Biochemist: The target is a DUF7673 domain-containing protein from Psychrobacter.

Target sequence: MNLLLAGIQTEEEYARERAAKSKQLKEALTKVLKMALDDCGGSRVCRDFLLSLYNGHAYPFNMNGLRNLDGGLYAACITIMNIDCRPNPPFEIHNWFINGDEIFASLKASRAESDKGK

Starting nanobody: EVQLLESGGGEVQPGGSLRLSCAASGFTFSSYWMSWYRQAPGKQREWVSTIYSGGVTTYAESVKGRFTISRDNAKNTLYLQMSSLRAEDTAVYYCAKIDQDTEHALWYGLTPEYWGQGTLVTVKP

Co-folded model of the target and the binder:
């Protein structure tokens, strides 16, 4: 019976895989969130990308905007999508970090200010 | 040497307004996230508001709609416009330069790196 070895390897393997996915997402989210919070080229694209993952009905996203991102930011967005845009993500995008509600409230306020200038 | 100097505190009646200022020096002001904190007598220092380097702002629920944080990067100055003041707003208000370990700030919370001396706001009962 291979259940003990499969259970040990499967549990350790699953734990390692979840930790690696969490680390990949943490690194990618940090890059994209920092860009969205700073006033740099691509900051509005990153803001709107994150808002669309938070609530795609309220914040539809123009995929062509990704053309404005450097390769590292583009790869970070793809990494986030690979985790968040698949069935059953572990958490909603704003719940991955302690201050997510406050940060996303900030992004919504930034979007509202941008919309007022239209 | 990093220096933060708050001013503009004073005594005000409920419903009144005050504008706090924080003069910053010793670092590249425009590159840093800045916050206001306050400490009422006998209480722990509490977060009030943050302005990010791109101009995005966040507020504690207790002050949302009444307080406005802003910055003037040309003058290296952080501001807090306070309106509709209430007795519970009585506190010493502190300007804070936030540690820019971005991963820590976003995942574990903002960490004030340097503080000013504070300016007292007293709202009469």
């Amino acid at each position: 019976m291979n259940l003990l070895l499969a259970g040990i390897q499967t549990e350790e393997e699953y734990a390692r895989e979840r930790a690696a996915k969490s680390k990949q997402l943490k690194e990618a989210l940090t890059k994209v969130l920092k860009m969205a919070l700073d006033d740099c080229g691509g900051s509005r694209v990153c803001r709107d990308f994150l808002l669309s993952l938070y609530n795609g009905h309220a914040y539809p996203f123009n995929m062509n905007g990704l053309r404005n991102l450097d390769g590292g930011l583009y790869a970070a967005c793809i990494t986030i999508m690979n985790i968040d845009c698949r069935p059953n993500p572990p958490f909603e995008i704003h719940n991955w970090f302690i201050n997510g509600d406050e940060i996303f409230a900030s992004l919504k306020a930034s979007r509202a200010e941008s919309d007022k200038g239209k | 040497e990093v220096q933060l100097l708050e001013s503009g505190g004073g005594e005000v009646q409920p419903g009144g307004s005050l504008r706090l200022s924080c003069a910053a020096s010793g670092f590249t002001f425009s590159s840093y996230w800045m916050s206001w904190y306050r400490q009422a007598p006998g209480k722990q220092r509490e977060w009030v508001s943050t302005i990010y380097s791109g101009g995005v702002t966040t507020y504690a629920e207790s002050v949302k709609g009444r307080f406005t944080i802003s910055r003037d990067n040309a003058k290296n100055t952080l501001y807090l416009q306070m309106s509709s003041l209430r007795a519970e707003d009585t506190a010493v208000y502190y300007c804070a330069k936030i540690d820019q370990d971005t991963e820590h700030a976003l995942w574990y919370g903002l960490t004030p790196e340097y503080w000013g001396q504070g300016t007292l706001v007293t709202v009469k009962p």

Structural biologist: All structures and binding outcomes here are computer predictions, based on how a model judges the interface, and none is measured.

Biochemist: Numbering sequentially along each chain, what does W107I do in the nanobody's CDR3?

Structural biologist: This mutant is predicted to bind far worse than the start. W107 lies against the target's K26, L29, W96 and F97 and hydrogen-bonds to T30. Isoleucine is hydrophobic too, but lacks the broad ring and its hydrogen-bond donor, which may be why no reliable complex emerges.

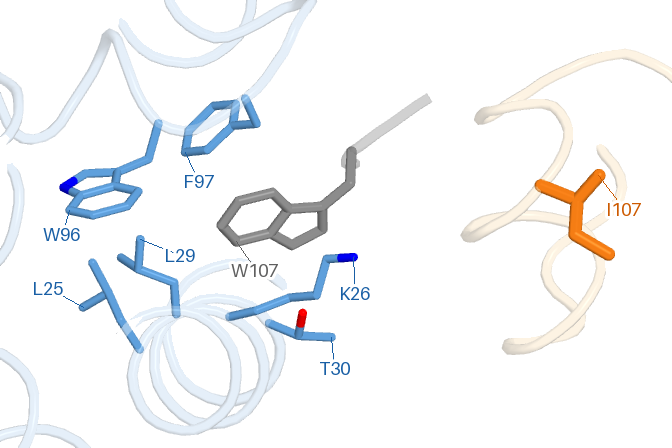
W107I overlaid on the earlier pose, with the old side chain gray, the new one orange, and target residues including K26, T30 and W96 blue. The close-ups each come from a single predicted structure, whose polar contacts are dashed; the text goes by what most predictions agree on, which may be fewer bonds.

Biochemist: What about G54R, in CDR2?

Structural biologist: It ranks far lower than the start. G54 makes a backbone-to-backbone hydrogen bond with target L37, whereas the arginine mutant cannot be placed with confidence. Such a close approach probably leaves little room for a side chain.

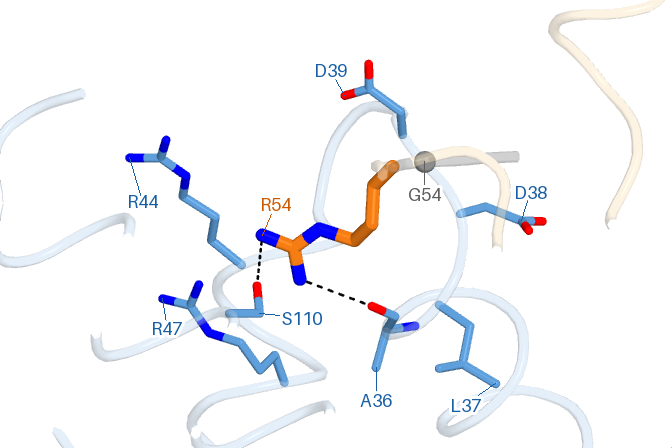
G54R with target L37, D38 and D39.

Biochemist: And G109F, in CDR3?

Structural biologist: The modelled interaction gets much weaker. G109 has no consistent contact with the target, so lost contacts don't explain why the binding mode becomes uncertain. Glycine may allow a loop shape that phenylalanine disfavors.

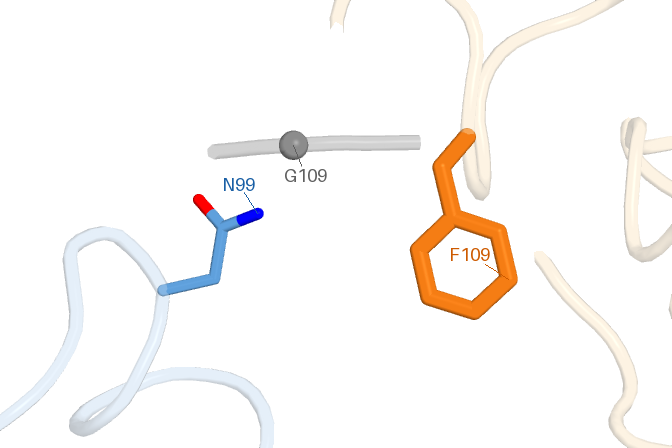
G109F superimposed on the earlier pose, with target N99.

Biochemist: How does W107D fare?

Structural biologist: It underperforms the start badly in silico. Aspartate puts a short, charged group where tryptophan meets the target's nonpolar L29, W96 and F97. Burying a charge there is likely costly, and no dependable pose results.

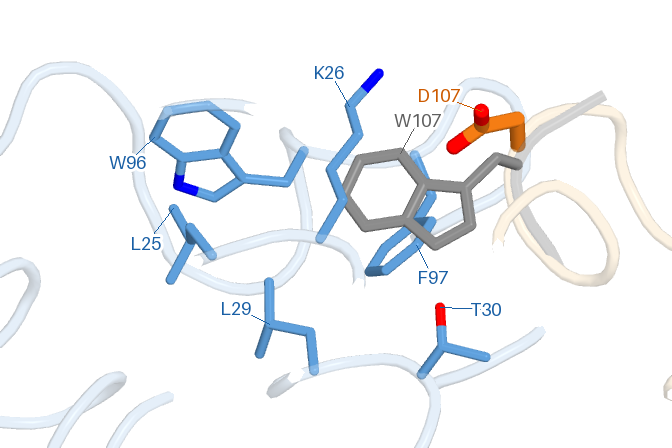
W107D with target L29, W96 and F97.

Biochemist: What happens with Y52L, in CDR2?

Structural biologist: That mutation is predicted to diminish binding sharply. Y52 rests against target L37, but with leucine the nanobody's placement is unclear. A branched side chain apparently cannot stand in for the flat ring.

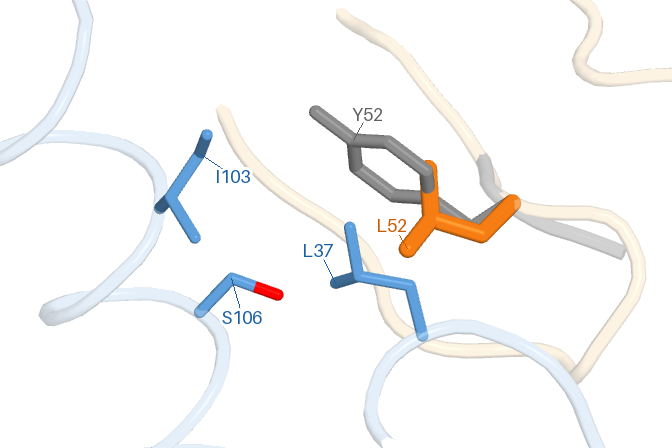
Y52L laid over the earlier pose, with target L37, I103 and S106.

Biochemist: And W107R?

Structural biologist: It ranks far below the start. Arginine is long and can donate hydrogen bonds, as W107 does to target T30, but its charge probably suits the neighboring L29 and F97 poorly. The model finds no convincing arrangement for it.

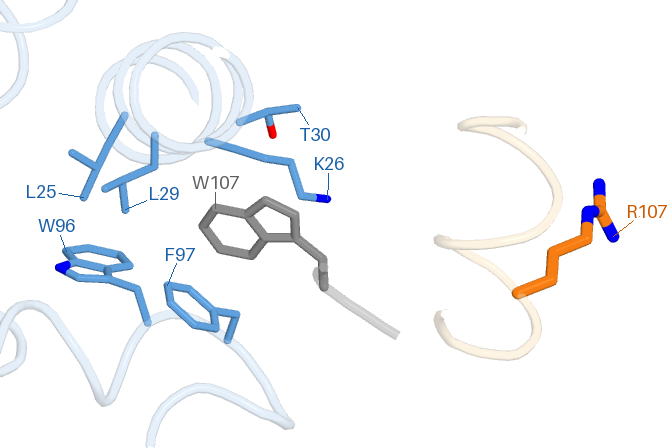
W107R overlaid on the earlier pose, with target K26, L29, T30 and F97.

Biochemist: What does G109Q do?

Structural biologist: Predicted binding is much worse. There is no steady glycine contact to lose, yet the complex becomes poorly defined. Since polar glutamine and nonpolar phenylalanine both suffer, I suspect crowding or backbone geometry.

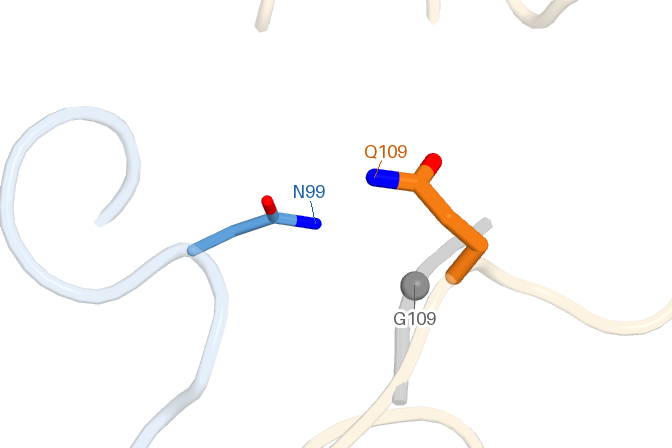
G109Q with target N99.

Biochemist: How about W107Y?

Structural biologist: The modelled interaction is far weaker, so the start remains the best design so far. Tyrosine offers a ring and a hydrogen-bond donor, yet gives no trustworthy pose. Reaching the target's T30 while covering L29, W96 and F97 may take tryptophan's larger, fused rings.

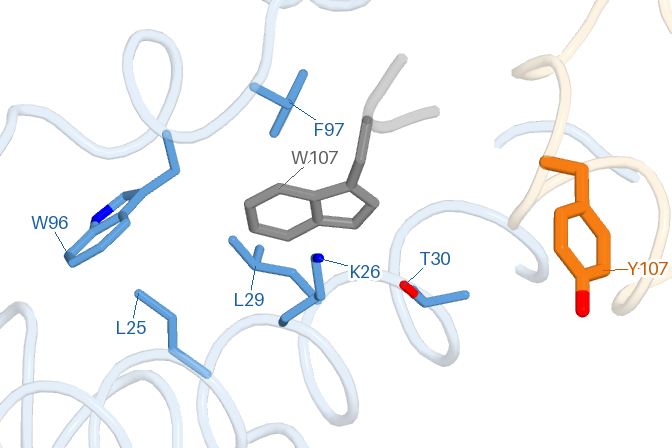
W107Y superimposed on the earlier pose, with target L29, T30, W96 and F97.

Biochemist: What about T102H, also in CDR3?

Structural biologist: This mutant is predicted to bind better and becomes the best design so far. T102 touches the target's helix at T30 and K34, while histidine keeps only K34. Nanobody E103 picks up contact with T30 as L106 loses it, and nanobody S53 trades its hydrogen bond to target D38 for packing. The histidine ring may fit well along the lysine's hydrocarbon stem, but these contacts don't clearly explain the gain.

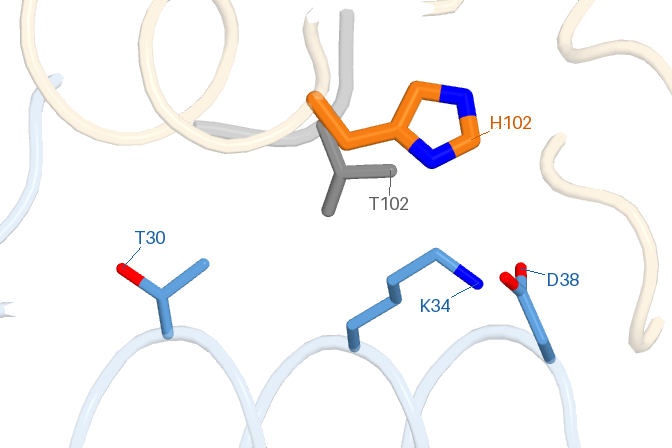
T102H with target T30, K34 and D38.

Biochemist: With T102H carried forward, what does E103T do next door?

Structural biologist: It ranks lower than the best design so far. E103 lies against target K26 and T30 and forms a salt bridge with K26. Threonine retains only T30, so losing the lysine and its charge pairing is the likely cost.

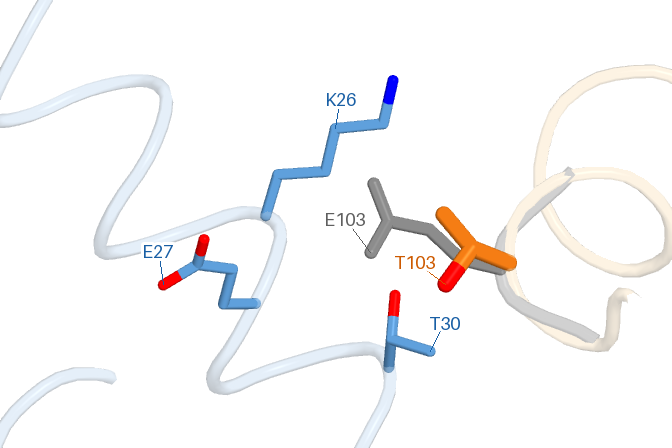
E103T with target K26, E27 and T30.

Biochemist: And E103D?

Structural biologist: It is predicted to bind far worse. Aspartate keeps the charge but is a carbon shorter, perhaps too short to pair with target K26. With no reliable structure for this mutant, contacts can't tell us why it falls further than threonine.

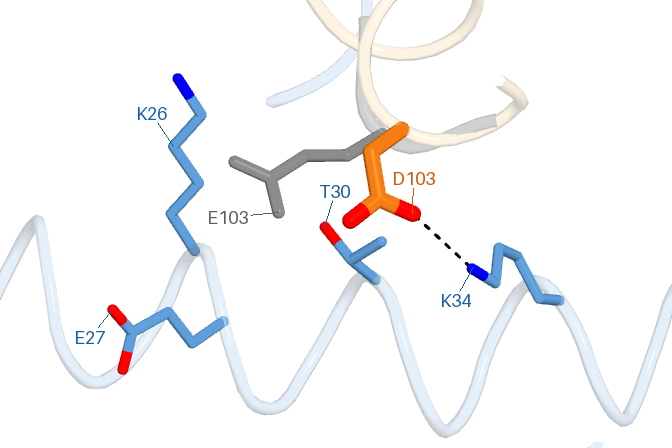
E103D with target K26, E27, T30 and K34.

Biochemist: In CDR2, how does V56W compare?

Structural biologist: It underperforms the best design so far by a wide margin in silico. V56 nestles against target L37 and S106, while the tryptophan mutant has no well-defined placement. Its rigid rings are probably too bulky for that space.

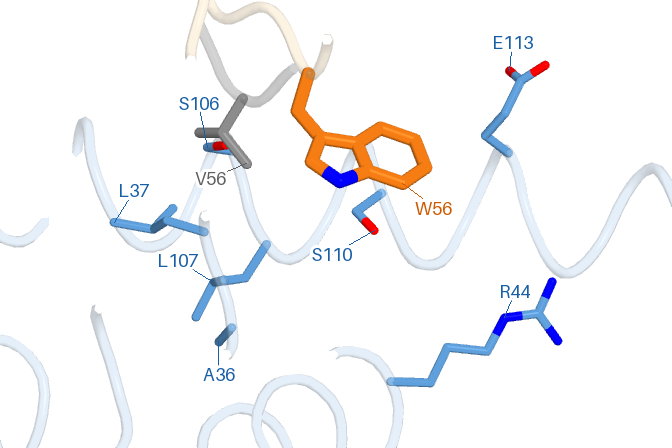
V56W with target L37, S106, L107 and S110.

Biochemist: What about W33E, in CDR1?

Structural biologist: The modelled interaction weakens greatly. W33 donates a hydrogen bond to target D38. Glutamate's carboxylate cannot do that and would be expected to repel the aspartate, which may explain the lack of a credible complex.

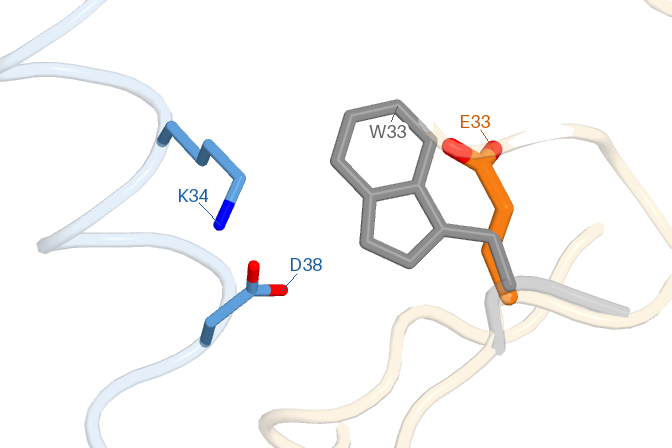
W33E laid over the earlier pose, with target K34 and D38.

Biochemist: What happens with G54A?

Structural biologist: It ranks far lower. Alanine keeps the backbone hydrogen bond to target L37 and adds packing against L37, D38 and D39, but nanobody W33 loses its hydrogen bond to D38. Taken with G54R, this suggests that even a methyl group disturbs the fit. Extra contacts need not mean a better interface.

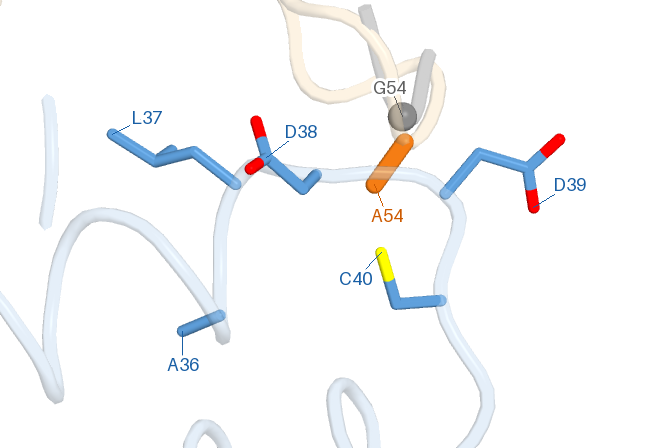
G54A with target L37, D38 and D39.

Biochemist: And G109I?

Structural biologist: It is predicted to diminish binding. In the best design so far, G109 only grazes target I98. Isoleucine packs against it, and nanobody W47 gains contact with target N99. Meanwhile, nanobody W33 takes over from H102 against target K34, and the hydrogen bond to target D38 passes from W33 to S53. A side chain here seems to shift the wider interface unfavorably.

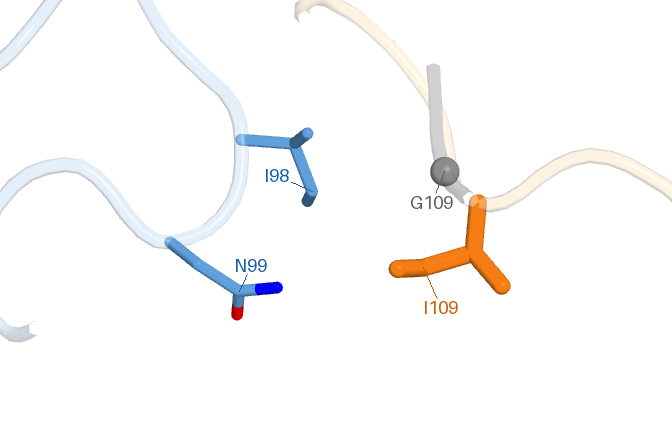
G109I with target I98 and N99.

Biochemist: How does V56L fare?

Structural biologist: It is predicted to boost binding greatly, and is kept alongside T102H. Leucine preserves valine's contacts with target L37 and S106 and extends to L107 and S110 along the helix. It plausibly fills space that valine leaves empty, without tryptophan's bulk.

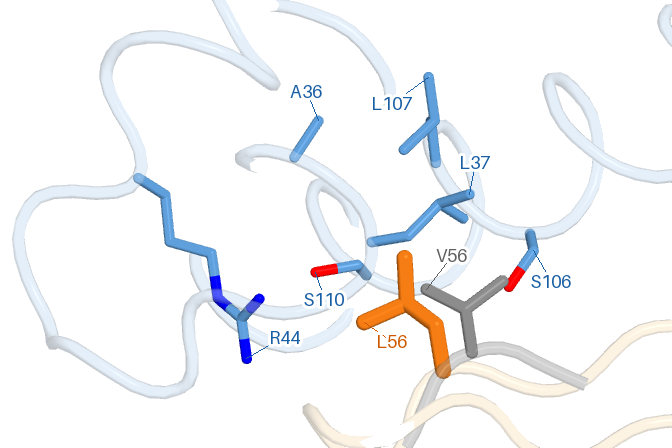
V56L with target L37, S106, L107 and S110.

Biochemist: Which design ranks highest overall?

Structural biologist: The nanobody carrying V56L and T102H, which far outperforms the start in silico and has a confidently predicted interface.

Its sequence is: EVQLLESGGGEVQPGGSLRLSCAASGFTFSSYWMSWYRQAPGKQREWVSTIYSGGLTTYAESVKGRFTISRDNAKNTLYLQMSSLRAEDTAVYYCAKIDQDHEHALWYGLTPEYWGQGTLVTVKP

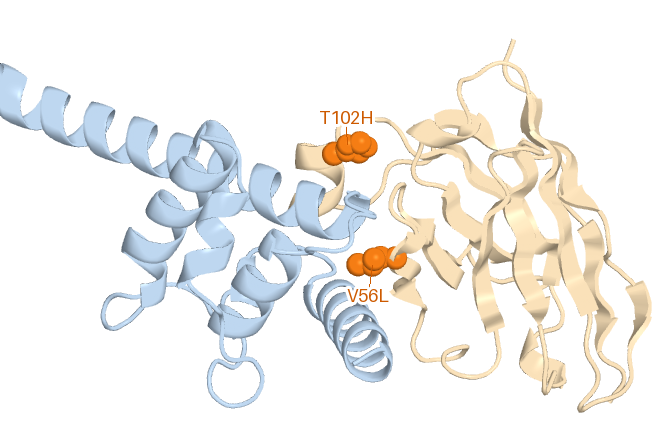
The whole final complex, with the target pale blue, the nanobody pale orange, and the V56L and T102H side chains as orange spheres.

Biochemist: So what does this target want from a binder?

Structural biologist: In CDR3, the predictions favor tryptophan at 107, covering the target's L29, W96 and F97 and hydrogen-bonding to T30. They also favor histidine at 102 against target K34, and glutamate at 103 to pair with target K26, which nanobody Y108 also hydrogen-bonds.

Around target L37 and D38, they favor the nanobody's W33 as a hydrogen-bond donor, the aromatic Y52, and a medium-sized hydrophobic leucine at 56 that reaches target L107 and S110.

They argue against adding side chains at the nanobody's G54 or G109, placing a bulky ring at 56, or facing target D38 with an acid at 33. Even conservative-looking mutations such as W107Y, E103D and G54A are predicted to cost a great deal.